Client: Which surface of the target does this antibody Fv cover? The target is a Rieske domain-containing protein from a Chloroflexota bacterium.

Target sequence: MATRVAGRESAWDDRWPATFDQSLDWASGDFVEVAAVEDVEDGTLRAIEVDGQSLVLGNVDGKLYAVSGLCSHLGSKLALGSLHGPTLTCFAHLWTYDIRTGEPVWPPMARVAPGYRLRSHPVRIEGGKIWVSRRPGRRGLN

Starting binder: VH: EVQLQQPGPVLVKPGPSVKISCKASGFTLTNSVVHWVKQSHGKSLEWIGLVDTYLDMTYYNQQFKGKATLTVDTSSSTAYMDLNSLTSEDSAVYYCTRDGDYEKFEYVWGTGTTVTVSS VL: QIVLTQSPALMAASPGEKVTITCSVSSSDKYVLIHWYQQKSETSPKPWIYGVNKLQSGVPVRFSGSGSGTSYSLTISSMEAEDAATYYCQQVGYDPWTFGGGTKLEIK

The predicted pose of the binder on its target:
Amino acid sequence: MATRVAGRESAWDDRWPATFDQSLDWASGDFVEVAAVEDVEDGTLRAIEVDGQSLVLGNVDGKLYAVSGLCSHLGSKLALGSLHGPTLTCFAHLWTYDIRTGEPVWPPMARVAPGYRLRSHPVRIEGGKIWVSRRPGRRGLN
Amino acid sequence: EVQLQQPGPVLVKPGPSVKISCKASGFTLTNSVVHWVKQSHGKSLEWIGLVDTYLDMTYYNQQFKGKATLTVDTSSSTAYMDLNSLTSEDSAVYYCTRDGDYEKFEYVWGTGTTVTVSS
Amino acid sequence: QIVLTQSPALMAASPGEKVTITCSVSSSDKYVLIHWYQQKSETSPKPWIYGVNKLQSGVPVRFSGSGSGTSYSLTISSMEAEDAATYYCQQVGYDPWTFGGGTKLEIK
Repeated sequence: MATRVAGRESAWDDRWPATFDQSLDWASGDFVEVAAVEDVEDGTLRAIEVDGQSLVLGNVDGKLYAVSGLCSHLGSKLALGSLHGPTLTCFAHLWTYDIRTGEPVWPPMARVAPGYRLRSHPVRIEGGKIWVSRRPGRRGLN
Repeated sequence: EVQLQQPGPVLVKPGPSVKISCKASGFTLTNSVVHWVKQSHGKSLEWIGLVDTYLDMTYYNQQFKGKATLTVDTSSSTAYMDLNSLTSEDSAVYYCTRDGDYEKFEYVWGTGTTVTVSS
Repeated sequence: QIVLTQSPALMAASPGEKVTITCSVSSSDKYVLIHWYQQKSETSPKPWIYGVNKLQSGVPVRFSGSGSGTSYSLTISSMEAEDAATYYCQQVGYDPWTFGGGTKLEIK
């Protein structure tokens, strides 16, 4: 049995919902409190865990985004990487993503293949706390 | 403790090709990305391309596509660059590099190989 | 492709002076990640600063990196003789990866 070495495609591909829409109920417990707003300053990354899922939370000009916490290349922890504007760069092999959507920016082969996109989880702020959806949304739903 | 060893200076004639090795010691090239960089006399550095041994893929800067061929032999932990159709414009120092490790920000540069194409 | 323009191309500083080397990015609509390299005569470039502002292991704390948008800098808070070298910036994350033209820093 051969495992693809470019991340965990089967788990991640199976978990891409079509859109974040009205069927995701904010009040029903779909969201988990992960941090206080003051703990994630502009331009910083924070590792979080939601239901055993490794995610990374990033602040881009005051707006928060959450994506898969492991690089889709070889599984390095993205929280140890760099965030510059919306650009999230893995420290290991410099795979680069737009944290707002999870879309790869570099390398070019990662942009054309569906298996390398990071999962994007909706984020909400309420009561000075950051809440992250237990389930991924579509690109652009934050 | 980690090193990318390249051969010393080479002098070649225009026209044929040259193959430059890049031997890793202290680490392996499995699950690695190896880059090559050209430094011409009096000019800045130019990125040539990469080999990703995990994905078994090679990608070239468009300006070097057709000029350079990049390969890695993981069993010997050696990367190679083959430069074909040599002209005086290929005279430069060529470096191999490896990106960081999973646990360290350890970007490794090779020792460099000076290629001189005699006119 | 993204062009990096380093300024100045050549400078000199006395021991103890503050040094600032600038790297300007040709495209304002891309969020580049900047690395810096130190290269001394007859040697390979050494990784120096990565991810705009993170020092490589063994780099003296008098070095720092900063910047955003189209302007990035390498700063030496107090020049030392051993800091005389050529410094290159590099952008990563956008195809093709590109380097600046270099800044040669000499000791007075």

Consultant: It covers the target's loops around His73 and His93, strands bearing His84, Thr87 and Leu94, and a greasy patch at Trp106, Pro108 and Met109. Numbering is sequential along each chain. All structures and binding effects here are computed estimates, presumably reasonable but unmeasured.

Client: For the first trial, assess whether heavy-chain H35D damages binding.

Consultant: It does; predicted binding suffers badly. Heavy-chain His35, in CDR-H1, grazes the target's Trp106, and with aspartate no reliable complex emerges. A charge beside that hydrophobic ring may be costly to bury.

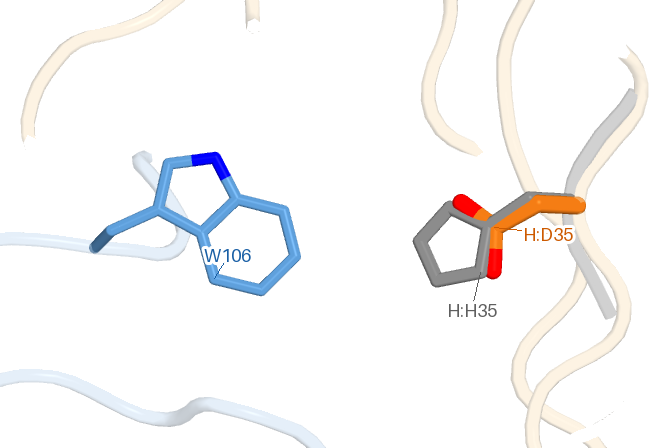
Heavy-chain H35D laid onto the parent's pose near target Trp106, with the old side chain gray, the new orange and target residues blue. Each close-up shows one of several predicted models, with close polar atoms joined by dashes; the text counts only contacts that most of the models share.

Client: Suppose heavy-chain D99S is introduced. What happens?

Consultant: Predicted binding improves, making this the parent, the design to beat. In CDR-H3, Asp99 rests against the target's His93. Serine only brushes Ala92 and His93, while heavy-chain Tyr107 gains contact with target Leu94. Shedding a partly buried charge may be the benefit.

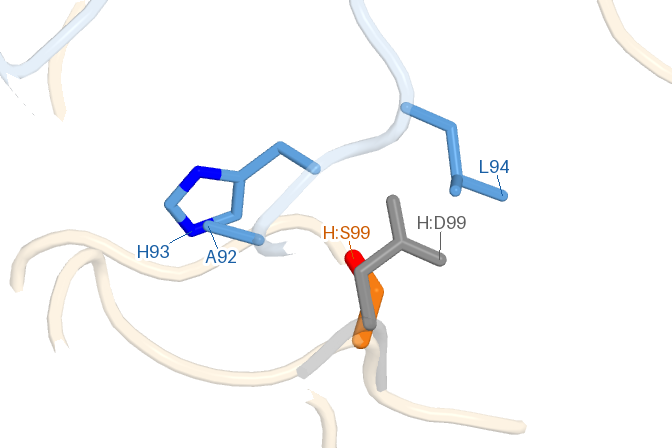
Heavy-chain D99S with target Ala92, His93 and Leu94.

Client: Is binding lower or higher after light-chain L33W?

Consultant: Much lower, by prediction. Leu33 of CDR-L1 lies against the target's Ser82 and Thr89. Tryptophan yields no dependable binding arrangement, probably because it is too bulky.

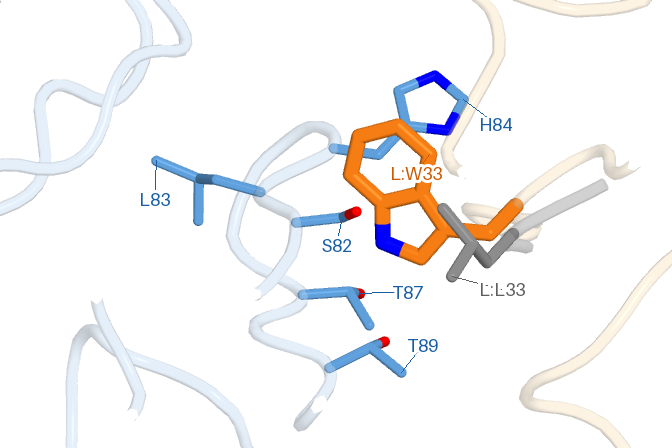
Light-chain L33W with target Ser82, His84, Thr87 and Thr89.

Client: Is heavy-chain G100L a poorer binder than the parent?

Consultant: No, it is predicted to be equivalent, and the parent stays. The backbone of Gly100 in CDR-H3 hydrogen-bonds to the target's Ala92 and His93, whereas leucine makes no lasting contact. Other contacts reshuffle, with light-chain Tyr50 and Lys54 reaching target Phe91, so gains may offset losses.

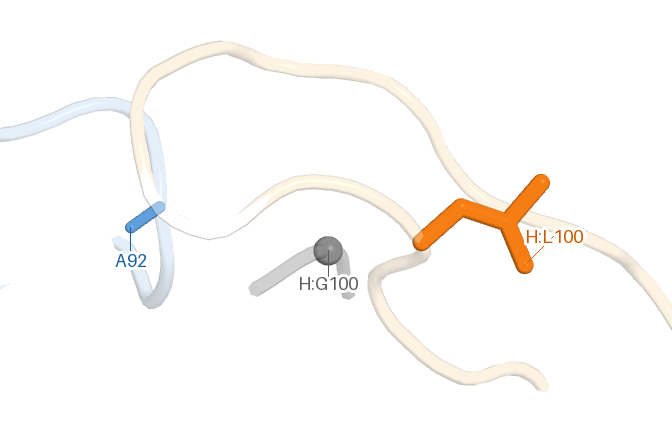
Heavy-chain G100L with target Ala92.

Client: Tell me whether heavy-chain D52E/S99D gains or loses affinity.

Consultant: It loses a great deal of predicted affinity. In the parent, Asp52 of CDR-H2 hydrogen-bonds to the target's His73 and Ser99 skims Ala92 and His93; the variant cannot be placed reliably. The starting design docks with Asp99, so suspicion falls on the longer glutamate.

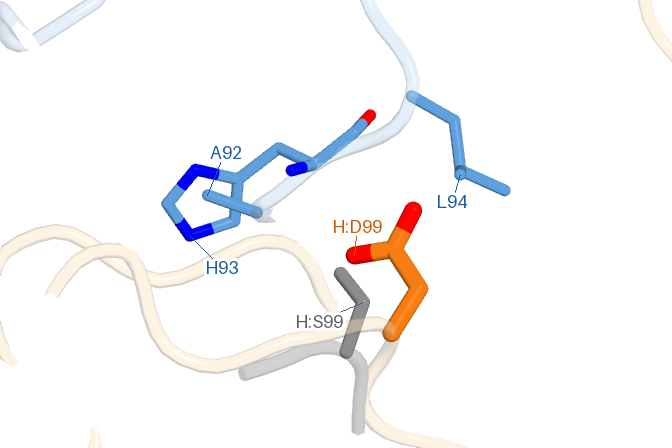
Heavy-chain S99D with target Ala92, His93 and Leu94.

Client: Does light-chain D95R damage binding?

Consultant: Yes, severely, in the prediction. Asp95 of CDR-L3 sits against the target's Pro108, and arginine leaves the docking uncertain. Its length or reversed charge could be responsible.

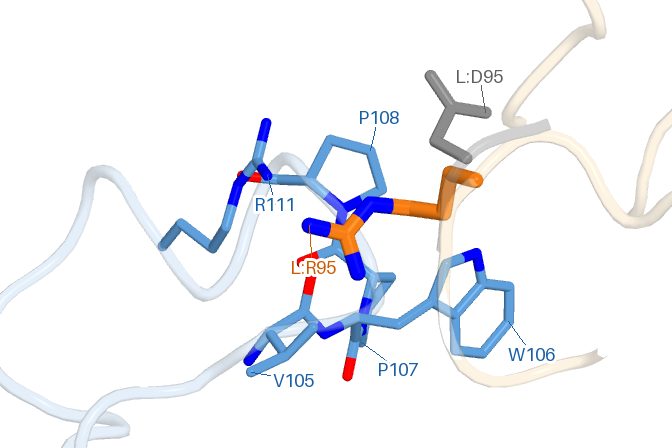
Light-chain D95R laid onto the parent's pose near target Trp106, Pro108 and Arg111.

Client: Suppose light-chain L33F goes in.

Consultant: Binding would probably weaken sharply. Leucine touches the target's Ser82 and Thr89; phenylalanine spreads onto Leu83, His84, Thr87 and Leu88 too. However, light-chain Tyr31 loses its backbone hydrogen bond to Thr87. As with tryptophan, the extra bulk seems to crowd the site.

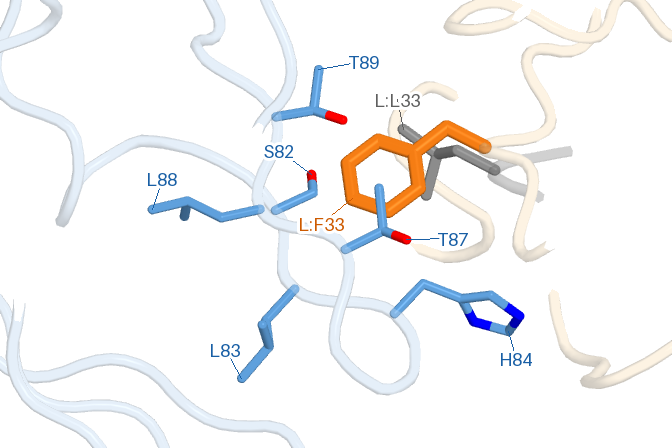
Light-chain L33F with target Ser82, Leu83, His84, Thr87, Leu88 and Thr89.

Client: Is binding lower or higher after heavy-chain F105R/light-chain Y31S?

Consultant: Far lower, as modelled. In CDR-H3, arginine keeps phenylalanine's contact with target Phe91 and adds a hydrogen bond to Leu80's backbone. In CDR-L1, serine touches only target His84, giving up tyrosine's cover of Gly85 and Pro86 and the backbone bond to Thr87. Losing either ring could explain it.

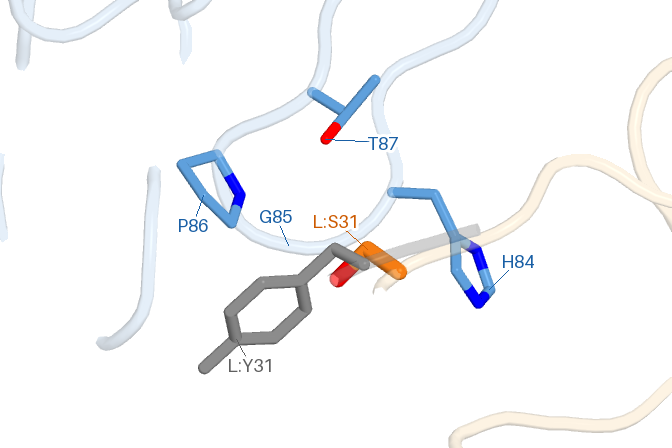
Light-chain Y31S with target His84, Gly85, Pro86 and Thr87.

Client: Is heavy-chain D52H a poorer binder than the parent?

Consultant: Yes, a far poorer one by prediction. Aspartate hydrogen-bonds to the target's His73, while histidine gives no trustworthy complex. Together with the glutamate result, this suggests that a short carboxylate fits best.

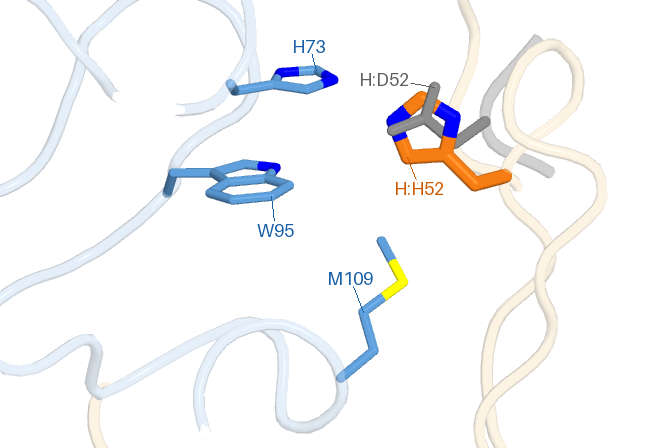
Heavy-chain D52H with target His73, Trp95 and Met109.

Client: Does heavy-chain S99Q gain or lose affinity?

Consultant: Neither; predicted affinity is about unchanged, and serine stays. Glutamine presses more closely against the target's Ala92 and His93 and hydrogen-bonds to the latter. The position apparently accepts a longer neutral side chain without rewarding it.

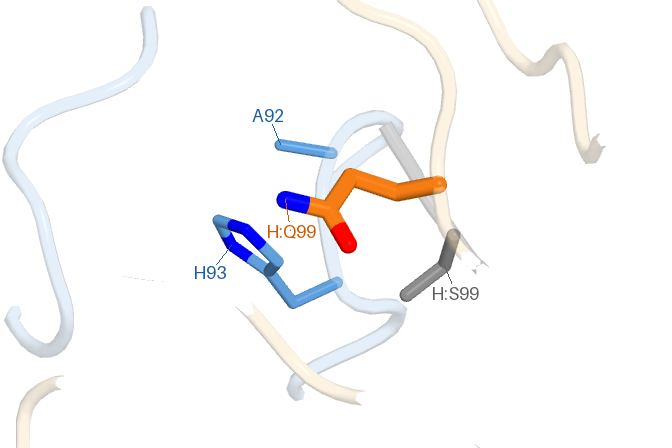
Heavy-chain S99Q with target Ala92 and His93.

Client: Assess whether heavy-chain Y102T/light-chain Y31W damages binding.

Consultant: It doesn't; predicted binding improves, and both changes enter the parent. In CDR-H3, threonine trades tyrosine's contact with target Leu74 for glancing ones with Ser76, Phe91 and Ala92. Light-chain Trp31 keeps the contacts with target Gly85, Pro86 and Thr87 and adds His84. A broader ring plausibly suits that turn, but neither change can be credited alone.

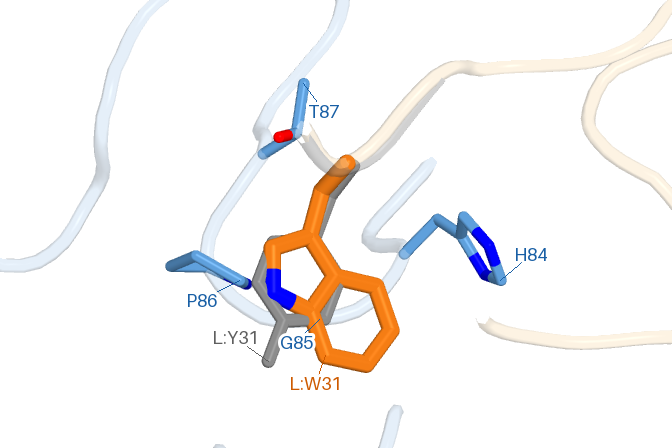
Light-chain Y31W with target His84, Gly85, Pro86 and Thr87.

Client: What would heavy-chain S99E/light-chain G93L do?

Consultant: It would probably weaken binding greatly. Ser99, which in this parent hydrogen-bonds to the backbone of target Ala92, becomes a glutamate lying against His93 and Leu94. Gly93 of CDR-L3 skims target Thr96, Val105 and Trp106; leucine pushes against Thr87, Thr96 and Val105. Light-chain Trp31 loses its bond to Thr87. The new charge, the added bulk or both may be responsible.

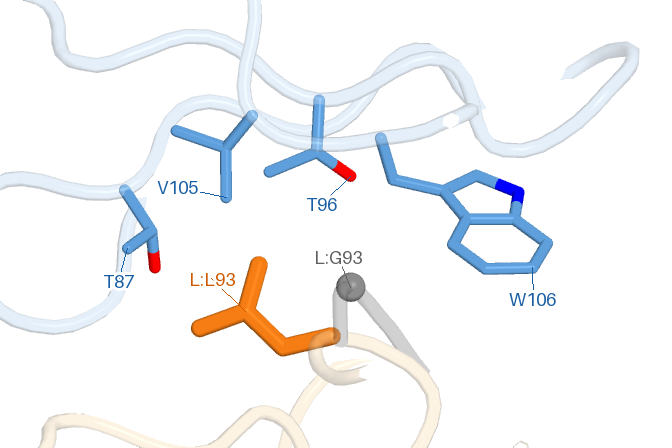
Light-chain G93L with target Thr87, Thr96, Val105 and Trp106.

Client: Is binding lower or higher after light-chain W97V?

Consultant: It is predicted to be much lower. Trp97 of CDR-L3 spans the target's Leu94 and Trp106, but valine reaches only Trp106. Light-chain hydrogen bonds to target Thr87 and His84 also vanish, suggesting that the large ring seats the whole chain.

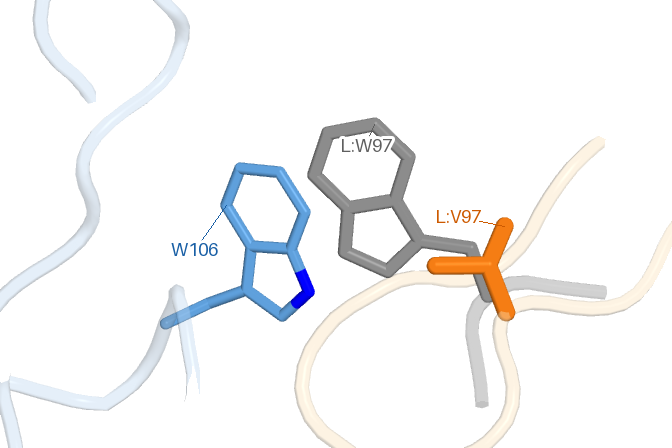
Light-chain W97V near target Trp106, with the old binder laid onto the new pose.

Client: Is light-chain L33P a poorer binder than the parent?

Consultant: No, it is predicted to bind better and becomes the parent. Proline exchanges leucine's contacts with target Ser82 and Thr89 for one with Thr87. Heavy-chain Gly100 gains a backbone hydrogen bond with target Ala92, and light-chain His35 meets Leu94, although light-chain Lys54 swaps its bond to Gly81 for contact with Ser82. A compact, rigid residue may let the surfaces settle together.

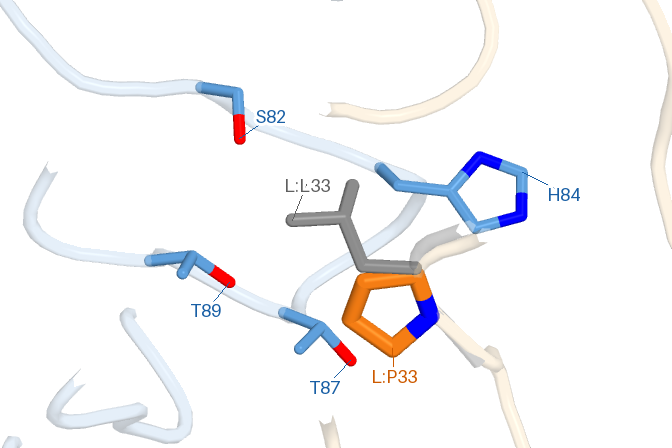
Light-chain L33P with target Ser82, His84, Thr87 and Thr89.

Client: Tell me whether heavy-chain Y54H gains or loses affinity.

Consultant: Neither, in the prediction, so tyrosine stays. Tyr54 of CDR-H2 touches the target's His73 and Leu74, and histidine keeps only Leu74. A smaller ring seems sufficient.

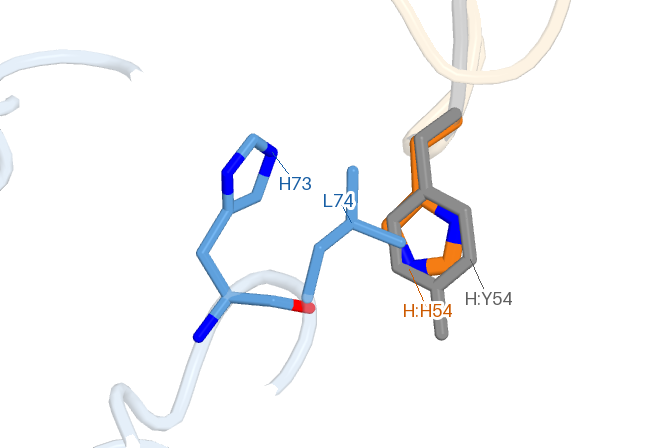
Heavy-chain Y54H with target His73 and Leu74.

Client: Does light-chain P33I damage binding?

Consultant: It does; predicted binding suffers. Isoleucine keeps proline's contact with target Thr87 and adds His84, but heavy-chain Gly100 loses its bond with Ala92. Again, a larger residue here appears to hinder the fit.

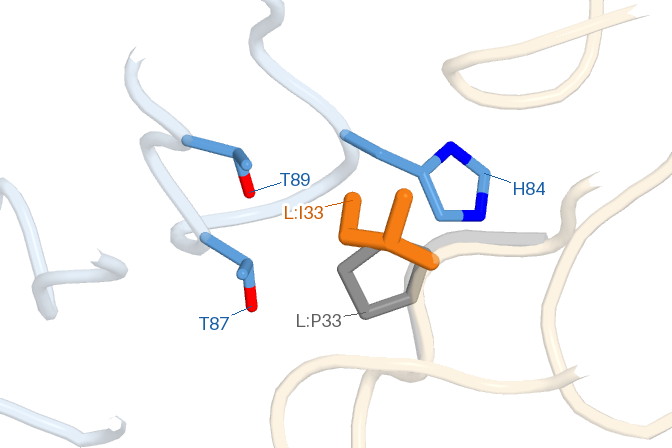
Light-chain P33I with target His84, Thr87 and Thr89.

Client: Suppose light-chain Y94W is introduced.

Consultant: Little difference is expected, so it is not kept. Either ring at this CDR-L3 position rests on the target's Val105. Heavy-chain Phe105 gains target Leu94 while heavy-chain contacts with Leu74 and Ala92 are lost, perhaps an even trade.

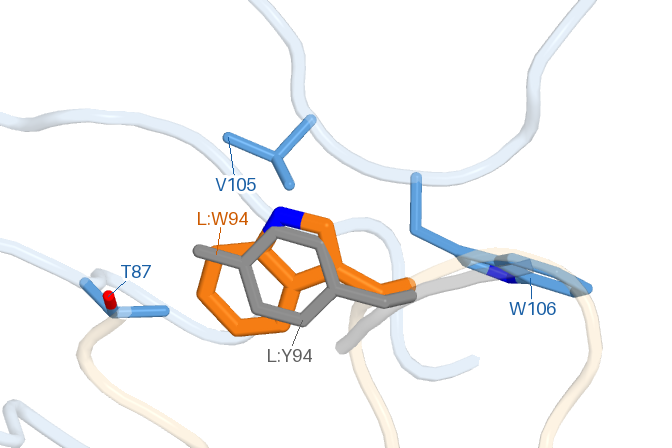
Light-chain Y94W with target Thr87, Val105 and Trp106.

Client: Which design is best overall?

Consultant: The one with heavy-chain D99S/Y102T and light-chain Y31W/L33P. It is predicted to bind far better than the start, with a confidently modelled interface.

Final binder: VH: EVQLQQPGPVLVKPGPSVKISCKASGFTLTNSVVHWVKQSHGKSLEWIGLVDTYLDMTYYNQQFKGKATLTVDTSSSTAYMDLNSLTSEDSAVYYCTRSGDTEKFEYVWGTGTTVTVSS VL: QIVLTQSPALMAASPGEKVTITCSVSSSDKWVPIHWYQQKSETSPKPWIYGVNKLQSGVPVRFSGSGSGTSYSLTISSMEAEDAATYYCQQVGYDPWTFGGGTKLEIK

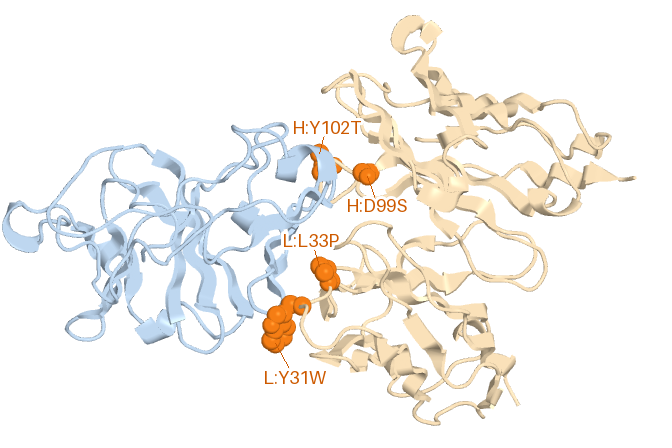
The whole final complex, target pale blue and binder pale orange, with side chains that differ from the start as orange spheres.

Client: What does this target want from a binder?

Consultant: On the light chain, the predictions favor tryptophan at 97 across the target's Leu94 and Trp106, a large aromatic at 31 over His84 to Pro86, compact proline at 33 beside Thr87, and aspartate at 95 by Pro108. On the heavy chain, they favor aspartate at 52 for target His73, histidine at 35 beside Trp106, and a neutral polar residue at 99 near Ala92 and His93. Heavy-chain 54 and light-chain 94 each tolerate a different ring.

They disfavor bulk at light-chain 33, shrinking light-chain 97, arginine at light-chain 95, replacing heavy-chain Asp52, and acids at heavy-chain 35 or 99. Extra contacts alone do not reliably improve predicted binding.